User: The target is a phage head-tail connector protein from Bacilli, possibly one domain of it: MNDIQLEKIKRRLGIDVEDKLEDKLIEDLVNDAESYFKALVGTAEIDKKYHFIIENVVYKLYGRKA
The starting binder is a nanobody: QVQLVESGGGLVQPGGSLRLSCAASGIISDIIGGGWYRQAPGKQRELVARSIDDSITEYADSVKGRFTISRDNDKSTVYLQMNSLKPEDTAVYYCNILGIRSGRLSLLYSWGQGTQVTVSS

The two are predicted to dock like this:
Amino acid sequence: MNDIQLEKIKRRLGIDVEDKLEDKLIEDLVNDAESYFKALVGTAEIDKKYHFIIENVVYKLYGRKA
Amino acid sequence: QVQLVESGGGLVQPGGSLRLSCAASGIISDIIGGGWYRQAPGKQRELVARSIDDSITEYADSVKGRFTISRDNDKSTVYLQMNSLKPEDTAVYYCNILGIRSGRLSLLYSWGQGTQVTVSS
């Protein structure tokens, strides 16, 4: 995941872009979602059309943390 | 170790219908995507239908217009409605589901065990 995608996800989560506290958690969630998504669609790279879906998955997972 | 439960397979005459189910009850709370694949004897497993986030649906050319993939999030189940069945649809059908694991901060990606569909006169 690049820094541009991370910033977009943080804005959706309501996290200040300059607040780096949970960057590692968010990156881990994205990496997990991408890995499983590649398995589901049978591809080595994530097509751009799937980016929003992965972001939604991360959003749902983040909302479940305690 | 998590196993999806497939049902609905069987023997049917040409032109008939079957509805396959792939249940993840108690295991997945939110279905992100799911698919159906089939494998006939001596052939490679092939994609039949795939649904992702209600926004992307893909069908093999050989089943378009006859098969419909759907899902019921409340039952954590993915379905394949198969109409106008032909002998060439005979195969073991496998499902998979990607979803959010019930009660956990994690994803689950799993396959069913396979269910036999036989279309024979």
Where do they meet?

Advisor: On a helical surface. Numbering sequentially along each chain, without an antibody scheme, the binder's CDR2 covers target F37, V41, K49, Y50 and I53. CDR3 lies across target Y36, L40 and L61, and both it and CDR1 reach target R64. All structures and binding outcomes here are computational estimates, and none has been measured.

User: Explain briefly how G33Y+S102E+L107W alters binding.

Advisor: It erodes predicted binding. In CDR3, L107 touches target A33, Y36, V57 and L61, whereas tryptophan meets Y36 and L40, suggesting a poor fit in leucine's place. Binder Y33 rests on target L40 and E102 finds no steady partner. The three changes share the blame in unknown proportions.

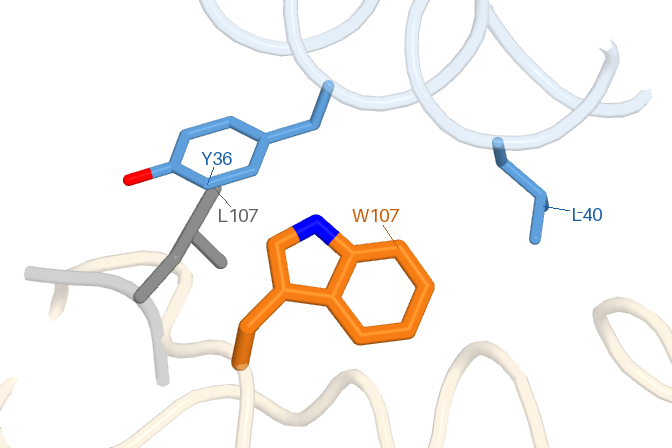
L107W by target Y36 and L40, with the old binder overlaid on the new pose, the old side chain gray, the new orange and target residues blue. Here and below, any dashes link polar atoms that lie close in one sampled model; the text counts only contacts that most of the models share.

User: True or false: with L105S, the binder no longer binds as well as the incumbent, our best design so far.

Advisor: False; it is predicted to bind better and becomes the incumbent. This CDR3 residue gives up target L61 but stays against R64 and K65. A small polar side chain may suit those charged neighbours better than leucine.

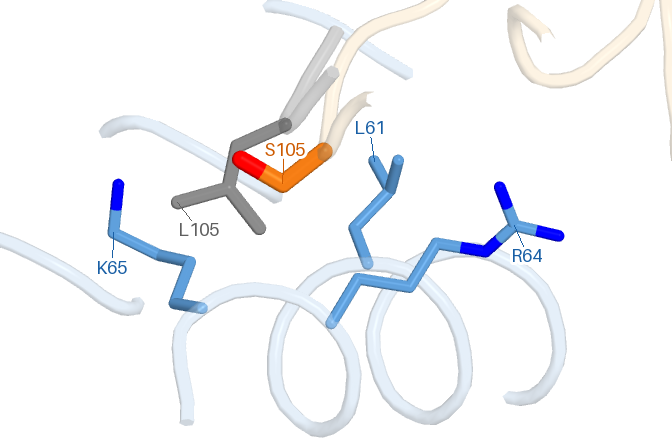
L105S with target L61, R64 and K65.

User: State whether D53I is favourable or unfavourable.

Advisor: Unfavourable, by prediction. The CDR2 aspartate rests against target I53, which the new isoleucine only grazes. A hydrophobic neighbour does not guarantee that a hydrophobic replacement will fit.

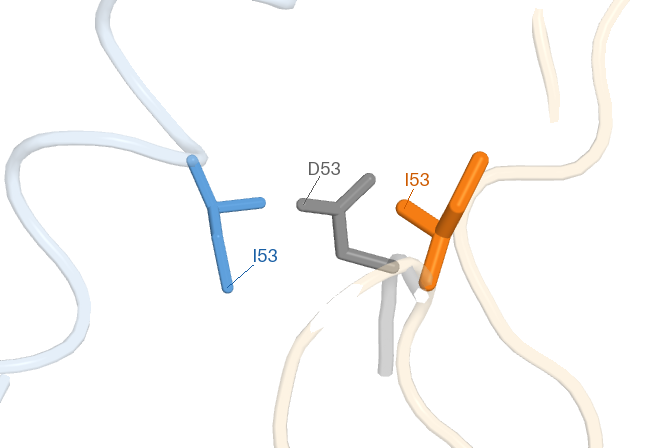
Binder change D53I beside the target's I53.

User: Is the I52L+Y109F mutant an improvement or a regression?

Advisor: A predicted improvement, and both changes are kept. In CDR2, L52 retains target F37 and Y50 and trades I53 for L40 and V41, perhaps because its branching fits this hydrophobic patch better. In CDR3, F109 keeps tyrosine's contacts with target Y36, A39 and L40, minus the hydrogen bond to the A39 backbone. Binder D53 also gains a hydrogen bond to target N56. Neither change can be credited alone.

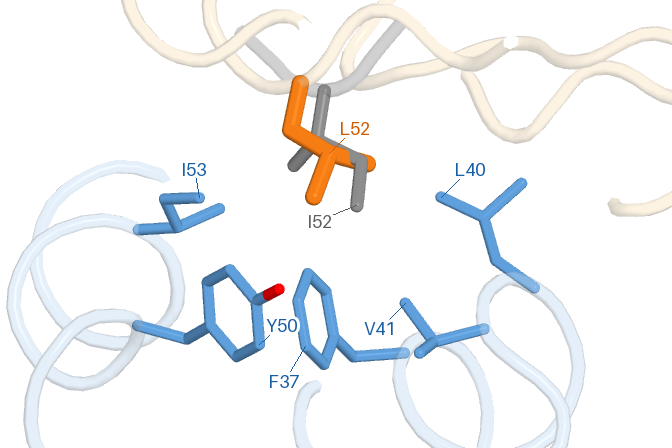
I52L among target F37, L40, V41, Y50 and I53.

User: Verdict on R104Q+S105E+L107V?

Advisor: Strongly detrimental in the prediction, with no reliable placement of the binder. In the incumbent, residues 104 and 105 contact target R64, while L107 lies against target Y36, V57 and L61. Valine may be too short to span that patch, but its effect is not isolated.

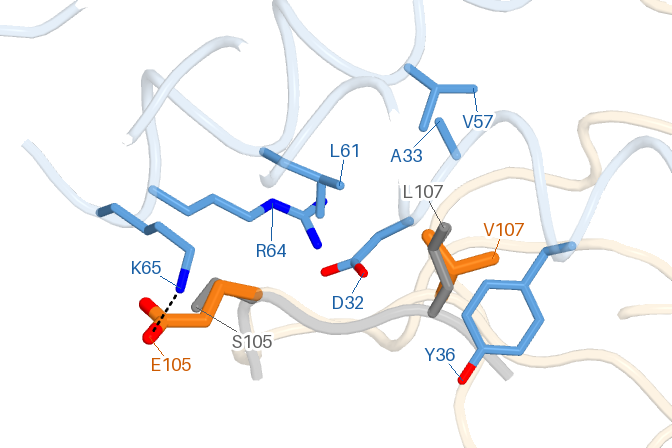
L107V and S105E near target Y36, V57, L61, R64 and K65.

User: What does S29G+S102R+R104G do to binding?

Advisor: It boosts predicted binding, making this mutant the incumbent. G29 in CDR1 loses serine's hydrogen bond to target R64, and CDR3 position 102 has no stable contact before or after. G104 keeps its bond to R64, which is made through the backbone. Elsewhere, binder L52 gains contact with target I53, binder E58 with target Y50, and binder N96 hydrogen-bonds to the backbone of target L40. The glycines may let the loops settle differently, though no single change is isolated.

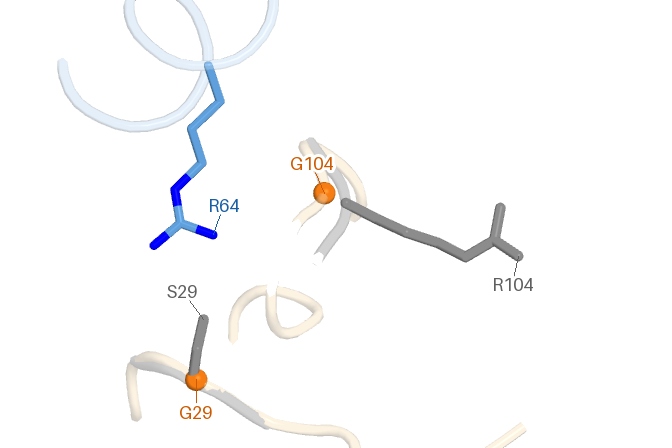
R104G and S29G around target R64.

User: True or false: S55M+E58V+S105F binds less well than the incumbent.

Advisor: True, as modelled. In CDR2, valine forfeits E58's salt bridge to target K49 and its hydrogen bond and packing with target Y50. Binder M55 settles against target F52, and F105 touches target R64 and K65 as serine does. The lost polar bonds and the renewed bulk at 105 are both plausible costs.

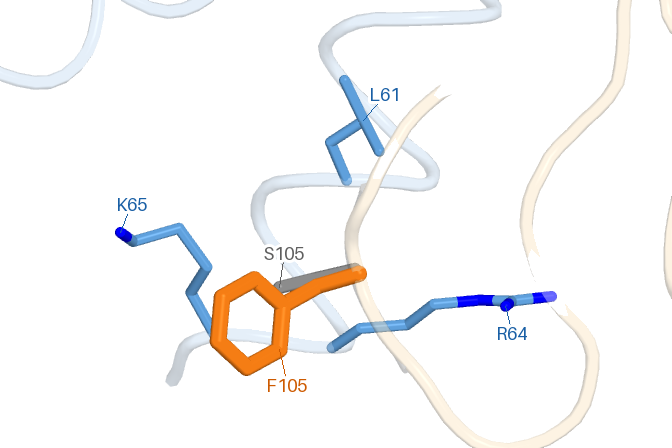
S105F beside target L61, R64 and K65.

User: Is G33H+L52N+S106N favourable or unfavourable?

Advisor: Highly unfavourable by prediction, and no dependable complex emerges. Binder G33 and S106 have little or no contact in the incumbent, whereas L52 sits among target F37, L40, V41, Y50 and I53. A polar amide in that hydrophobic patch is the likeliest culprit, although the other changes may contribute.

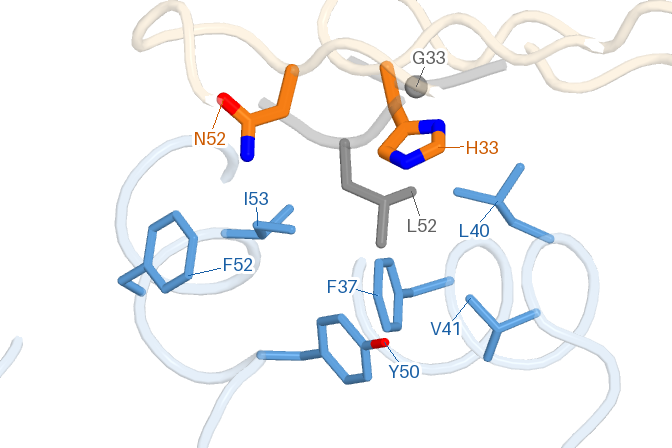
L52N and G33H with target F37, L40, V41, Y50 and I53.

User: In terms of binding, is L98W an improvement or a regression?

Advisor: A large predicted regression. L98 in CDR3 touches target Y36 and L40, and tryptophan adds A33, F37, I53 and V57. However, binder R50 loses its hydrogen bond to the target V41 backbone, and binder E58 loses its salt bridge and packing. The big ring may gain local contact by pushing CDR2 out of position.

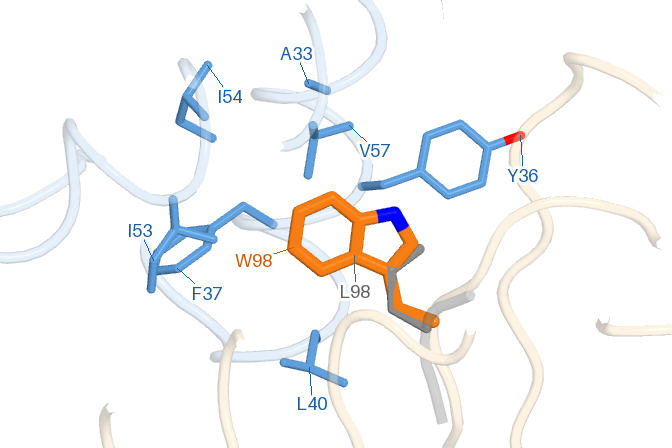
L98W among target A33, Y36, F37, L40, I53 and V57.

User: Verdict on L52A?

Advisor: Very detrimental to computed binding. Alanine reaches only target F37, abandoning L40, V41, Y50 and I53. As a lone change, it is good evidence that this position needs enough hydrophobic bulk to fill the patch.

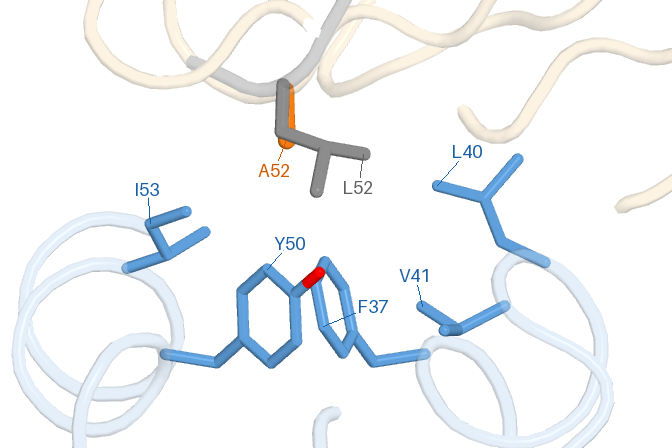
L52A with target F37, L40, V41, Y50 and I53.

User: How does I56D affect binding?

Advisor: It sharply erodes predicted binding. I56 in CDR2 lies against target Y50 and F52, while aspartate merely brushes Y50. Nearby, binder E58 loses its salt bridge and hydrogen bond. A charged group probably makes a poor cover for these aromatic rings.

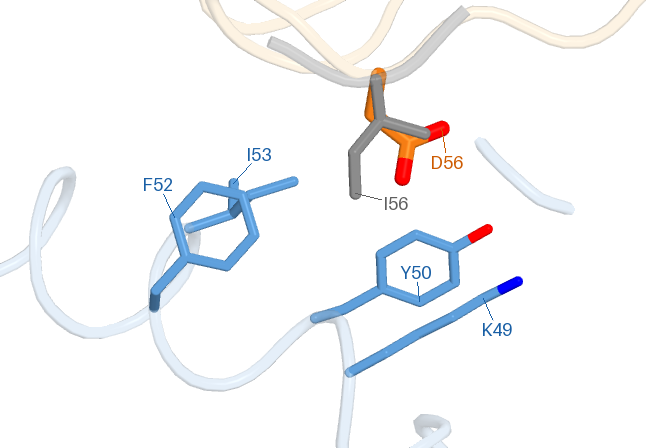
I56D near target K49, Y50, F52 and I53.

User: True or false: with I56V+S105A, binding falls below the incumbent's.

Advisor: False; it is expected to bind about as well, and the incumbent stays. Binder V56 keeps target F52 but drops Y50, and A105 keeps target R64 but drops K65. Together, these modest trims appear tolerable.

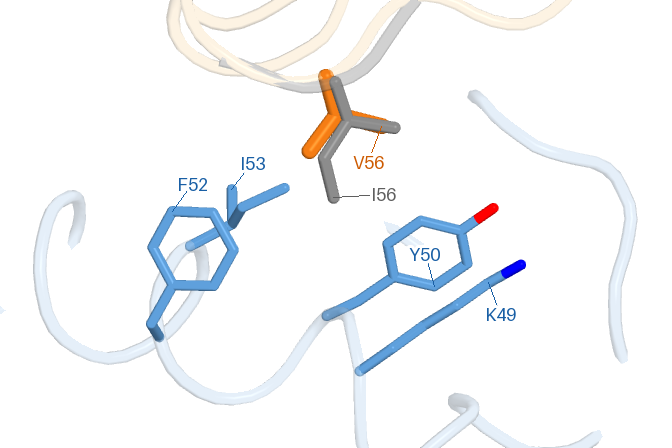
I56V near target K49, Y50, F52 and I53.

User: State whether E58M+N96I is favourable or unfavourable.

Advisor: Very unfavourable in the modelling, which finds no trustworthy binding arrangement. Methionine cannot reproduce E58's polar bonds to target K49 and Y50, and isoleucine lacks the amide that N96 in CDR3 can offer the target L40 backbone. Either loss could matter.

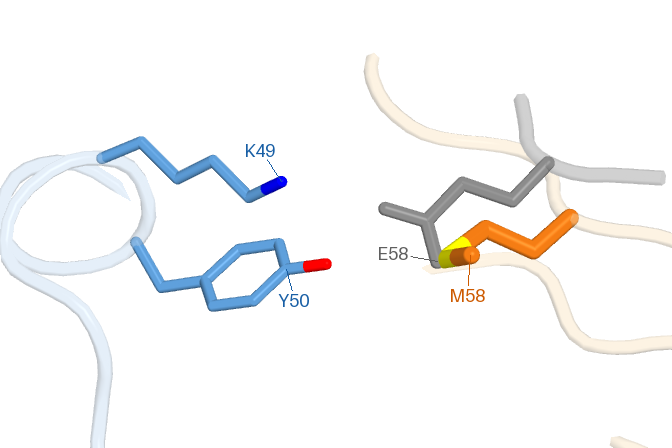
E58M beside target K49 and Y50.

User: Is N96D+G103D a step up or down from the incumbent?

Advisor: A long step down in predicted binding, with the binder's placement left uncertain. Aspartate cannot donate a side-chain hydrogen bond as N96 presumably does to target L40. Binder G103 only skims target R64, but replacing it could strain CDR3, so the cause remains open.

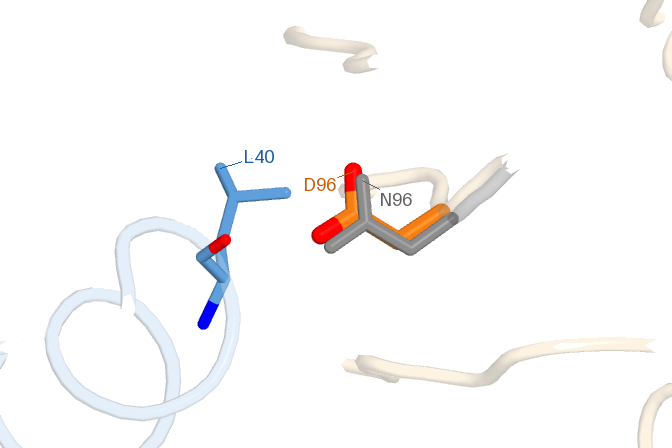
N96D by target L40, with the mutant overlaid on the earlier design's pose.

User: Verdict on I56W+G104D?

Advisor: Severely detrimental by prediction, with no convincing complex. Tryptophan may be too large for isoleucine's place on target Y50 and F52, or aspartate may disturb the G104 backbone bond to target R64. Arginine at 104 also makes that bond, so it does not require glycine.

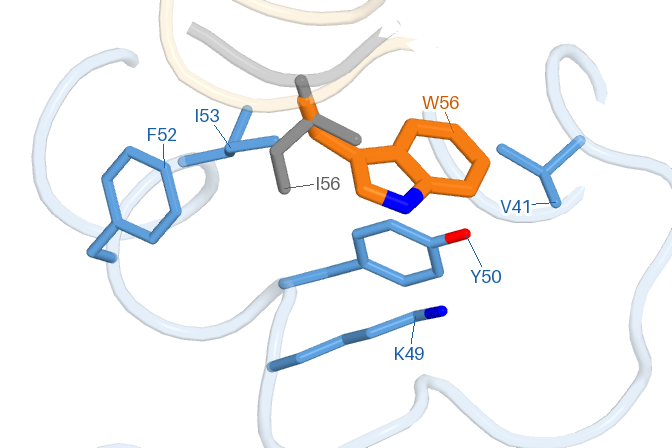
I56W near target V41, K49, Y50, F52 and I53, with the mutant overlaid on the earlier design's pose.

User: Explain briefly what I56N does to binding.

Advisor: It weakens predicted binding. Asparagine loses target F52 and only grazes Y50 and I53, while binder E58 loses its salt bridge to target K49. Even without a charge, a polar side chain seems ill suited here.

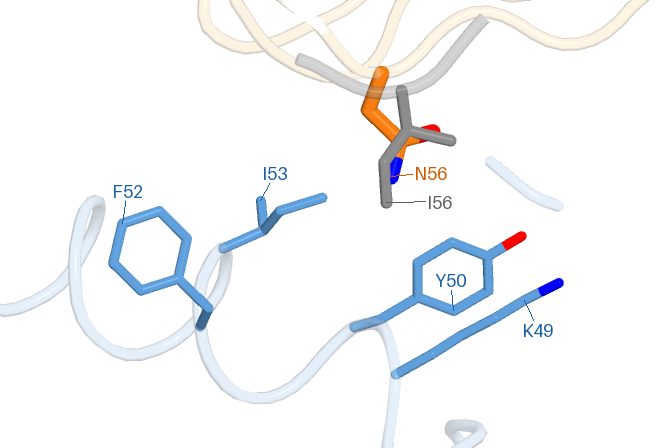
I56N near target K49, Y50, F52 and I53.

User: True or false: with L98Y+F109V, the binder no longer matches the incumbent.

Advisor: True; it is predicted to bind far less well. Y98 adds target F37, V57 and a hydrogen bond to the A33 backbone, and V109 keeps phenylalanine's partners. Yet CDR2 loses the R50 bond to target V41, the L52 contact with target L40 and the I56 contact with target F52. The resemblance to L98W suggests crowding at 98, though shrinking 109 may also hurt.

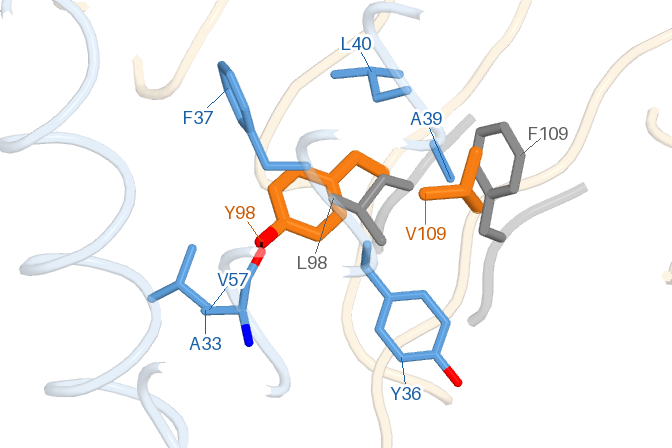
L98Y and F109V among target A33, Y36, F37, A39, L40 and V57.

User: Which design comes out best overall?

Advisor: The one carrying S29G+I52L+S102R+R104G+L105S+Y109F. It is predicted to bind far better than the start, with a confidently modelled interface: QVQLVESGGGLVQPGGSLRLSCAASGIIGDIIGGGWYRQAPGKQRELVARSLDDSITEYADSVKGRFTISRDNDKSTVYLQMNSLKPEDTAVYYCNILGIRRGGSSLLFSWGQGTQVTVSS

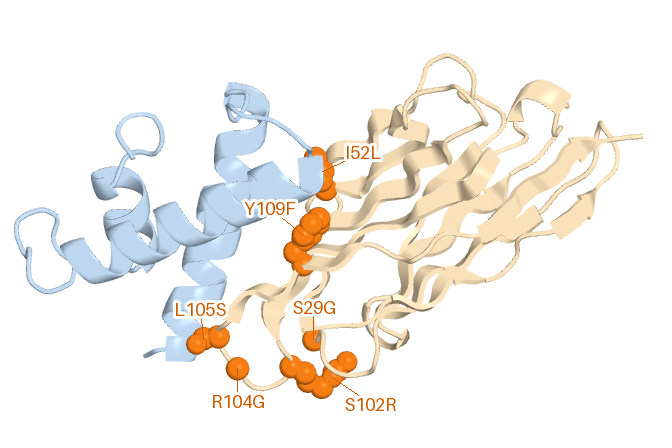
The whole final complex, with the target pale blue, the binder pale orange and side chains that differ from the start as orange spheres.

User: What does this target want from a binder?

Advisor: The predictions favour hydrophobic side chains of the right size. Leucine at binder 52 fills the patch around target F37, V41 and Y50, and isoleucine or possibly valine at 56 covers target F52. Binder L98, L107 and F109 line the surface around target Y36 and L40.

Around that core, the favoured design keeps polar partners: binder D53 for target N56, E58 for target K49 and Y50, and R50 and N96 for the target backbone. Target R64 is held by binder D30, I100 and the CDR3 backbone, with a small residue preferred at 105.

The predictions argue against alanine at binder 52, isoleucine at 53, polar residues at 56 and large aromatics at 98. Combined changes suggest, less firmly, leaving binder E58, N96 and L107 alone. Extra contact at one position can be a poor bargain when it disrupts contacts elsewhere.